# Design review: a minibinder for a bacterial multi-ubiquitin domain-containing protein

A methionine lies among the strands of this binding site, in a patch it shares with valine and isoleucine side chains, while nearby loops carry arginine and aspartate. The target is a bacterial multi-ubiquitin domain-containing protein, possibly a single domain of it, and the binder is a helical minibinder of 76 residues. All structures and binding outcomes here are computed rather than measured.

Target sequence: MIIHEILIIDIEVYVKENREIPRGHHYLIMVDRQKYKVEQECLTGREILKLAGKNPPERFQLNQRFKGGKVVKVNYDQEVSFVEPGVEKFMTIPLDQTEGGK

Starting binder: QSDEESNEIKKLILKQIRIYKRKKRNGEISSEEAARIIRELKKQFLMIDDPNYDETDYEIDEKTFDKAADAYEAAL

Folding the sequences together gives this model.
């Protein structure tokens, strides 16, 4: 039996170096300047926000930044794959709305 | 399509900056807390406006942000 070694893949580093993300590992993703270890290839936007301590997640908007600088919104129920090309990191924006009494 | 999404995110960032500046002015948050939040929002805005923006050093060039924000608003 061959045992495959599980590595911790730093997504930002691999993306910046144009390296293909190997499947079947653990990953470091960056959210708001901190890195978090995930043991899955995908998480939803809500799960990423909870991982990063943004609770309740509905008070934040999650954005993902791709290599080259494009930034797009991640919906709360949207699955995000860390092994797909180009996702460099995540960022959050607090949603403090005046009408919401905040 | 993607340009519109980036513009929506820039608009949201500028809105949140205005909200936190108002909260600071009204005494609803401390100057230190407001500065911390606003600095992070400005950094996010600059990263969208400059895809090669280096974020390893936290320092914000305020003149660069002001110019970028003015250019965005003038293009609306």
């Amino acid at each position: 039996m061959i045992i495959h070694e599980i590595l911790i893949i730093d997504i930002e580093v691999y993306v910046k170096e144009n390296r293909e993300i190997p499947r079947g590992h653990h990953y470091l993703i960056m959210v708001d300047r901190q890195k978090y270890k995930v043991e899955q290839e995908c998480l939803t936007g809500r799960e990423i926000l909870k991982l990063a301590g943004k609770n309740p997640p509905e008070r934040f908007q999650l954005n993902q930044r791709f290599k080259g600088g494009k930034v797009v919104k991640v919906n709360y129920d949207q699955e995000v794959s860390f092994v797909e090309p180009g996702v460099e990191k995540f960022m959050t924006i607090p949603l403090d709305q005046t009408e919401g009494g905040k | 399509q993607s340009d519109e999404e980036s513009n929506e995110i820039k608009k949201l960032i500028l809105k949140q900056i205005r909200i936190y500046k108002r909260k600071k002015r009204n005494g609803e948050i401390s100057s230190e807390e407001a500065a911390r939040i606003i600095r992070e929002l400005k950094k996010q805005f600059l990263m969208i406006d400059d895809p090669n923006y280096d974020e390893t050093d936290y320092e914000i060039d305020e003149k660069t942000f002001d110019k970028a924000a003015d250019a965005y608003e003038a293009a609306l």

Binder helix 1 runs from target K70, past V71, V72 and I93, to D96. Helix 2 covers target M91 and passes R33, and the loop after it reaches target G68 and K89. Each trial modifies the incumbent, meaning the best design so far.

## Trial 1: I9W/L12I/M47E

Binder I9 rests on target N63, V71 and V72, L12 on Q61, I93 and L95, and M47 on K89 and M91. Introduced into the incumbent, these substitutions produce a large loss in predicted binding and are dropped.

The variant has no reliable placement on the target, so its contacts are unknown. Tryptophan may be too bulky, isoleucine may fit differently, or glutamate may suit a partly nonpolar surface poorly.

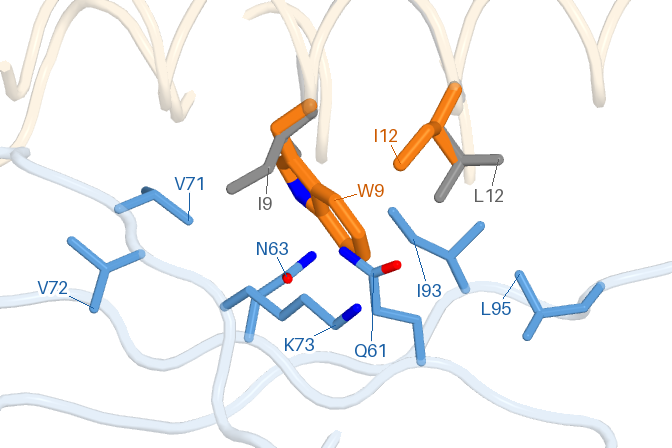
Binder I9W and L12I, laid onto the earlier pose, near target N63, V71, V72, I93 and L95, with old side chains gray, new ones orange and target residues blue. Here and below, any dashes link polar atoms that lie close in one sampled model; the description keeps to bonds found in a majority of the models.

## Trial 2: S6A/L41Y/K43R

Binder S6 grazes target V71, L41 grazes I93 and P94, and K43 sits near the similarly charged R33. As a result of the substitutions, predicted affinity is lost, and the incumbent stays.

Y41 now lies against target P94, and R43 still faces R33. On helix 1, S2 loses target K70, L12 loses Q61 and I13 loses I93, so the larger tyrosine may be nudging that helix away.

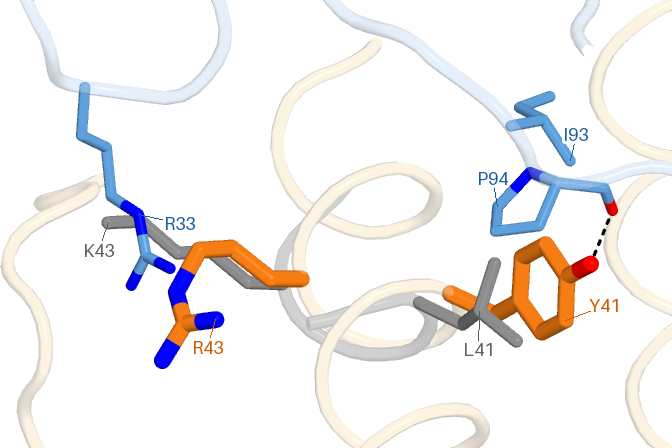
Binder L41Y and K43R with target R33, I93 and P94.

## Trial 3: S6A/Y20E/Y58H

Binder S6 is at the edge of target V71, Y20 leans on P94, and Y58 has no lasting contact. For this variant, the interface is predicted to bind about the same, and the incumbent stays.

E20 only brushes target P94, while A6 and H58 are unengaged. Binder Q16 picks up P94, which may make up for the missing ring.

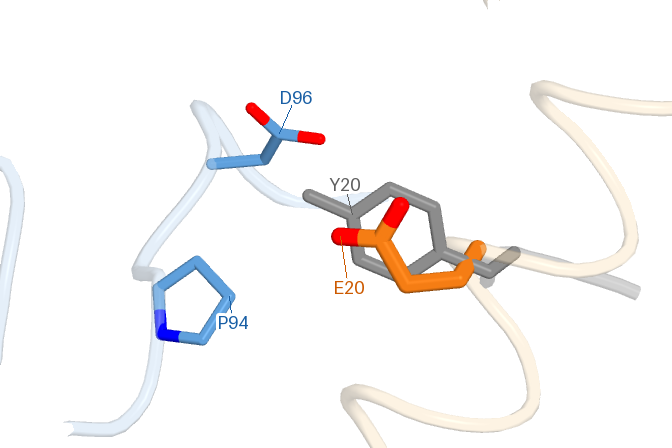
Binder Y20E with target P94 and D96.

## Trial 4: Y20N/Q44V/Y58Q

Binder Y20 touches target P94, and Y58 is unengaged. Q44 lies on target M91 and hydrogen-bonds to the T92 backbone. In the modelled complex, the change is roughly affinity-neutral and is not kept.

V44 retains target M91 without the hydrogen bond, and N20 and Q58 find no steady partner. Binder L41 gains target P94, while E5 loses its bond to K73. The polar end of Q44 seems dispensable.

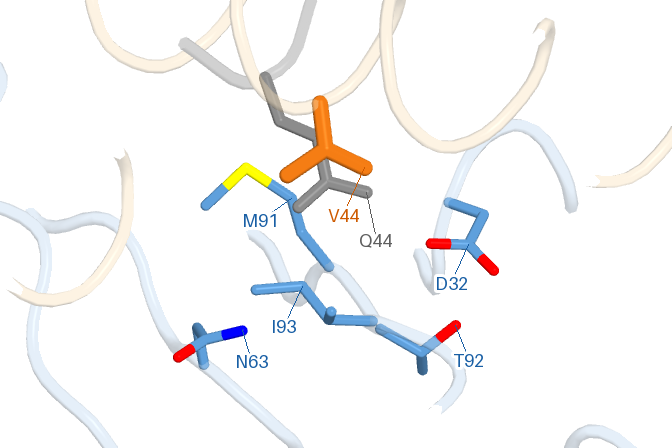
Binder Q44V with target M91, T92 and I93.

## Trial 5: I48V/P51I/Y58R

Binder I48 meets target V71, P51 sits against G68, and Y58 has no steady partner. After the substitutions, predicted binding deteriorates, so the incumbent stands.

V48 scarcely reaches target V71, I51 only skims R65, G68 and G69, and R58 is unengaged. Binder K23 gains packing against target D96, but looser fits at 48 and 51 probably outweigh it.

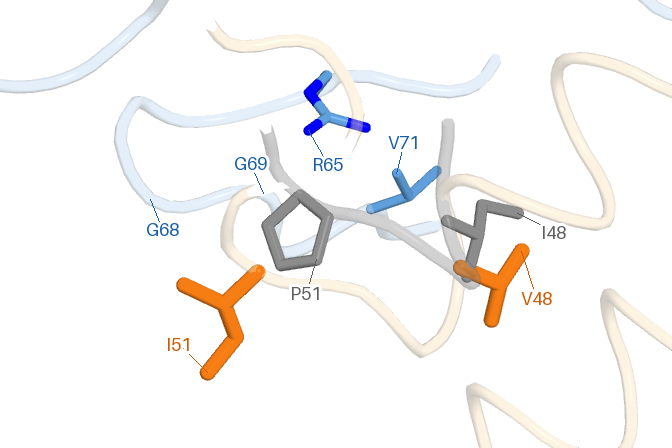
Binder P51I and I48V with target R65, G68, G69 and V71.

## Trial 6: Q16N/K23Q/M47D

Binder Q16 touches target L95 and hydrogen-bonds to the D96 backbone, K23 forms a salt bridge with D96, and M47 covers K89 and M91. What follows from changing them is a large predicted impairment, and the variant is dropped.

No dependable pose emerges. As in trial 1, an acid replaces M47, but a weakened hold on target D96 is an equally plausible cause.

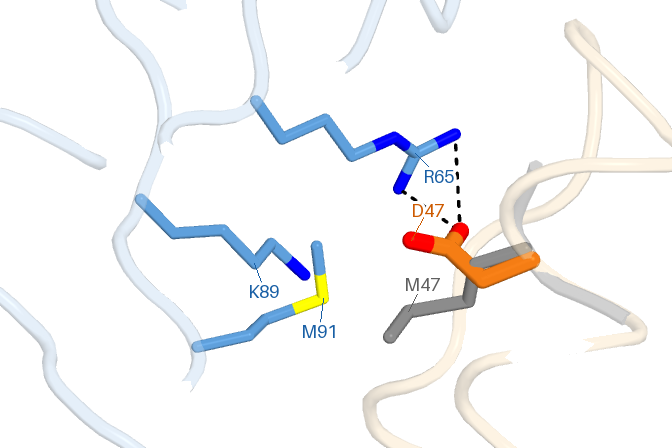
Binder M47D with target R65, K89 and M91.

## Trial 7: S6Q/K43M/Q44F/E55D

Binder S6 grazes target V71, K43 faces R33, Q44 contacts M91 and T92, and E55 pairs with K89 close to target E12. Introduced together, the substitutions produce a gain in predicted binding, and the variant becomes the incumbent.

F44 spreads across target N63, V71, M91 and I93. M43 lies along target R33, Q6 hydrogen-bonds to the V71 backbone, and D55 keeps the salt bridge. On helix 1, Q16 and K23 add packing, while S2 loses target K70 and I9 loses N63. Filling the nonpolar patch and removing a charge repulsion are both likely contributors, though neither is isolated.

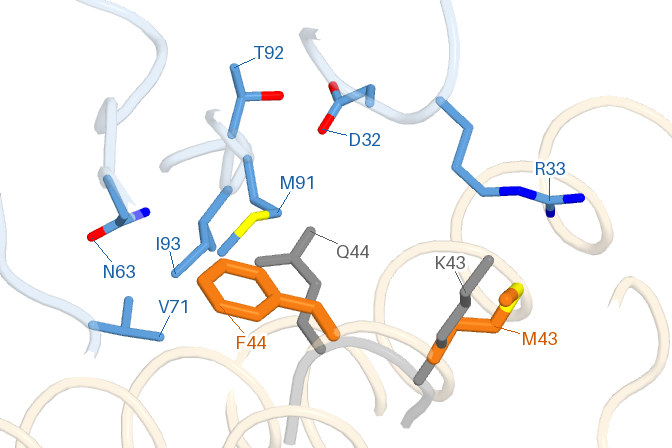
Binder Q44F and K43M with target R33, N63, V71, M91 and I93.

## Trial 8: I13F/F44E/Y58E

Binder I13 touches target I93, F44 fills the patch beside it, and Y58 is unengaged. As a result of the substitutions, much predicted affinity is lost, and none is kept.

The variant cannot be placed with confidence. Putting a carboxylate on the nonpolar patch is a likely cost, and F13 may add crowding.

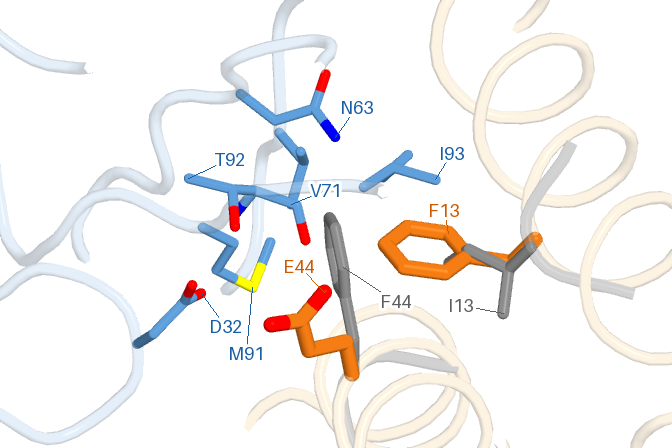
Binder F44E and I13F with target N63, V71, M91 and I93.

## Trial 9: E28D/M43F

Binder E28, in a loop, has no steady contact, and M43 lies along target R33. This variant is predicted to bind no differently, so the incumbent stays.

F43 also lies along target R33, and D28 is unengaged. Either uncharged side chain appears able to cover the arginine.

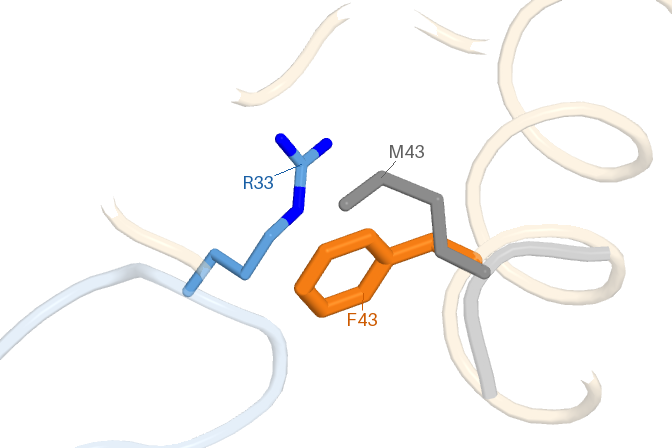
Binder M43F with target R33.

## Trial 10: L12F/E28L/Y58W

Binder L12 sits among target Q61, I93 and L95, while E28 and Y58 lack steady partners. In the modelled complex, the change is strongly affinity-reducing and is dropped.

F12 keeps the same neighbors and W58 reaches target R33. However, binder Q16 loses target L95 and its bond to the D96 backbone, and Y20 loses D96. A ring at position 12 may pry this stretch of helix 1 off the target loop.

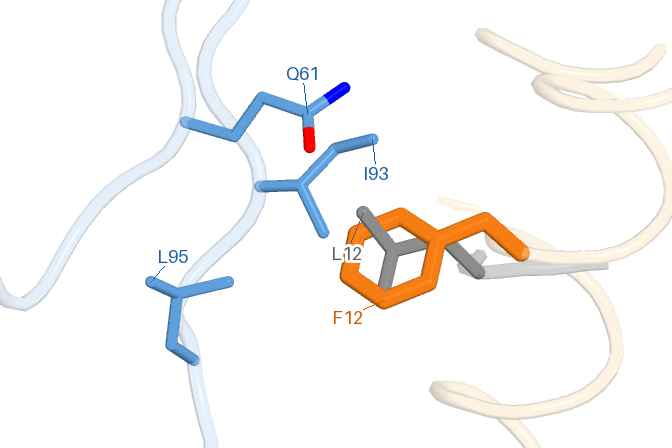
Binder L12F with target Q61, I93 and L95.

## Trial 11: R22K/P51S

Binder R22 brushes target E99, and P51 rests on G68. Computed binding deteriorates after these substitutions, and the incumbent stands.

S51 still meets target G68, K22 is unengaged, and binder Q6 gains packing on V71. These contacts do not explain the loss, although proline may help hold the loop's shape.

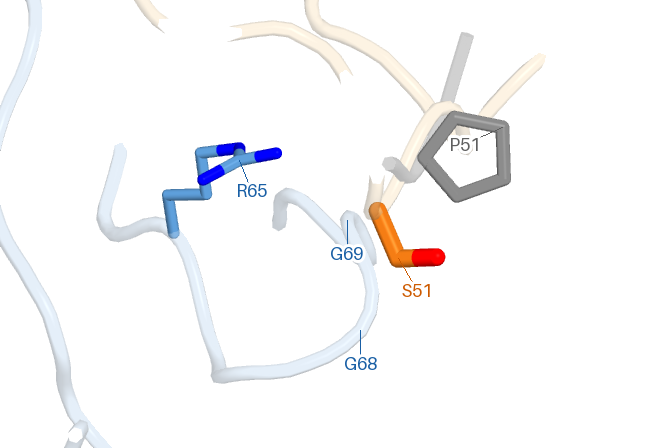
Binder P51S with target R65, G68 and G69.

## Trial 12: Q6E/M43F/D57R

Binder Q6 hydrogen-bonds to the target V71 backbone, M43 covers R33, and D57 is unengaged. What follows from the substitutions is a predicted enhancement, and all are carried forward.

E6 keeps the bond and also presses against target V71, F43 covers R33, and R57 makes a backbone hydrogen bond with R33. Binder S2 regains target K70, and P51 reaches G69. Since M43F makes no evident difference in trial 9, Q6E or D57R is the likelier source.

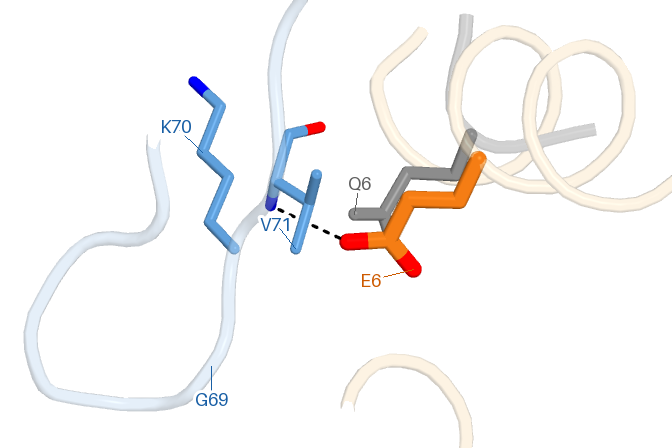
Binder Q6E with target G69, K70 and V71.

## Trial 13: E5D/I9L/I13E/K23R

Binder E5 and I9 touch target V72, and E5 also bonds to the K73 backbone. I13 meets target I93, and K23 pairs with D96. Introduced into the incumbent, the substitutions produce a large loss in predicted binding and are dropped.

D5 loses contact, L9 only skims the strands, and binder E6 loses its bond to target V71. R23 preserves the salt bridge, while E13 sets a charge against target I93. The start of helix 1 probably loosens, with that charge a further cost.

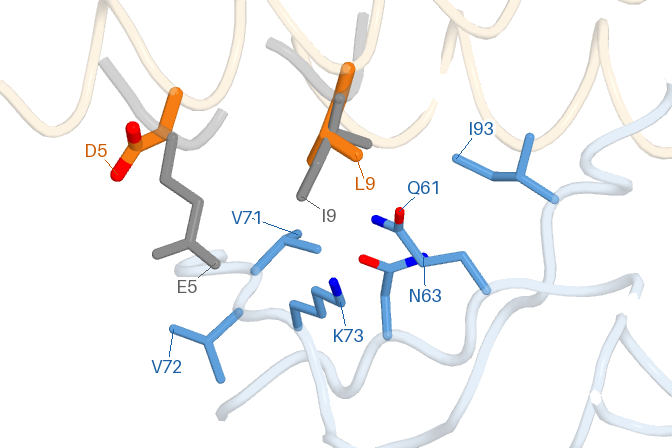
Binder I9L and E5D with target V71, V72, K73 and I93.

## Trial 14: E5Q/F44G

Binder E5 holds target V72 and K73, and F44 spans N63, V71, M91 and I93. As a result of the pair, predicted affinity is lost, and the incumbent stays.

Q5 reproduces the glutamate's contacts, whereas G44 hardly reaches target M91. Although binder I9 regains target N63, the missing ring is the likely cause.

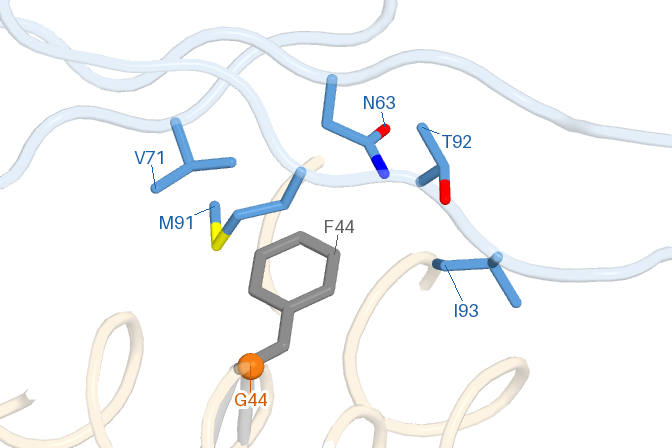
Binder F44G with target N63, V71, M91 and I93.

## Trial 15: Y58E/I60V

Binder Y58 now grazes target R33, and I60 has no steady contact. For this variant, the interface is predicted to bind better, and it becomes the incumbent.

E58 likewise only grazes target R33, and V60 is unengaged, so the contacts offer no explanation. Longer-range attraction to the arginine is possible. The result also suggests that Y58E is not behind the loss in trial 8.

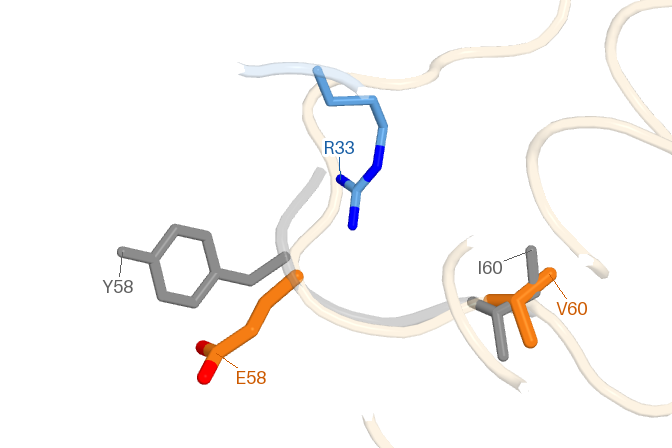
Binder Y58E and I60V with target R33.

## Trial 16: R22T/K23N/E40A/D55Q

Binder R22 brushes target T98. K23, E40 and D55 form salt bridges with target D96, R33 and K89 respectively, and D55 also contacts R33. In the modelled complex, the change is strongly affinity-reducing and is not kept.

N23 and Q55 retain hydrogen bonds to target D96 and K89, while T22 and A40 are unengaged. Losing the salt bridges together probably accounts for the drop, though their separate shares are unknown.

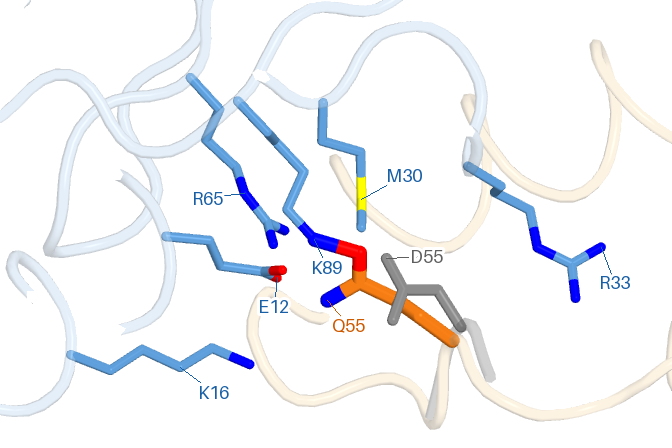
Binder D55Q with target E12, R33, R65 and K89.

## Trial 17: E28D/K63E

Neither binder E28, in a loop, nor binder K63, in helix 3, steadily touches the target. Predicted binding remains comparable after the substitutions, and the incumbent stays.

D28 and E63 are equally unengaged, which probably explains why so little changes.

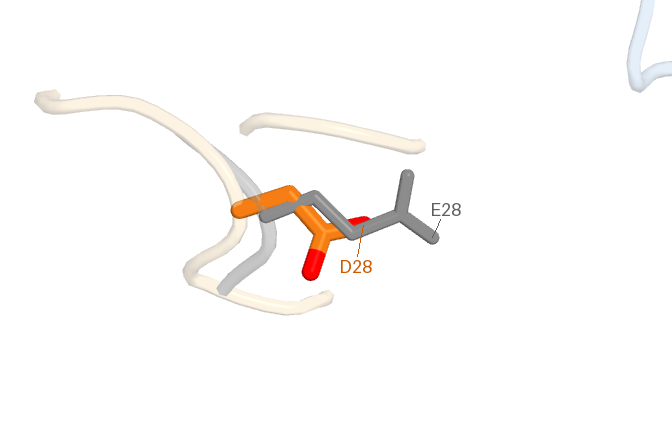
Binder E28D, with no target residue near enough to draw.

## The resulting design

The best design comes from trial 15 and carries S6E/K43F/Q44F/E55D/D57R/Y58E/I60V. It is predicted to bind far better than the starting binder, and its interface is modelled with confidence.

Final binder: QSDEEENEIKKLILKQIRIYKRKKRNGEISSEEAARIIRELKFFFLMIDDPNYDDTREEVDEKTFDKAADAYEAAL

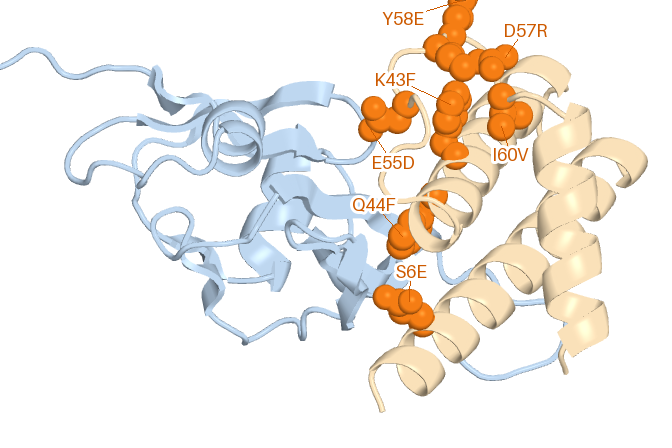
The whole final complex, with the target pale blue, the binder pale orange and side chains that differ from the start as orange spheres.

## What this target wants

Because substitutions come in groups, preferences at single positions are inferences. The predictions favor phenylalanine at binder position 44, covering target N63, V71, M91 and I93. Around it they favor keeping binder I9, L12, I13, M47 and I48 nonpolar and at their present sizes, with proline at 51.

Along helix 1, they favor side chains long enough to hydrogen-bond to the target backbone: glutamate or glutamine at 5 and 6 for K73 and V71, and glutamine at 16 for D96. They also favor a positive side chain at 23 for target D96, and acids at 40 and 55 for target R33 and K89. Beside R33, methionine or phenylalanine suits binder position 43, and the best design has R57 and E58 in the nearby loop.

The predictions disfavor variants that put acids at binder 13, 44 or 47, add rings at 9, 12, 13 or 41, shorten the side chains at 5, 16 or 48, reduce 44 to glycine, or remove the salt bridges together. Binder positions 28 and 63 appear to offer little gain.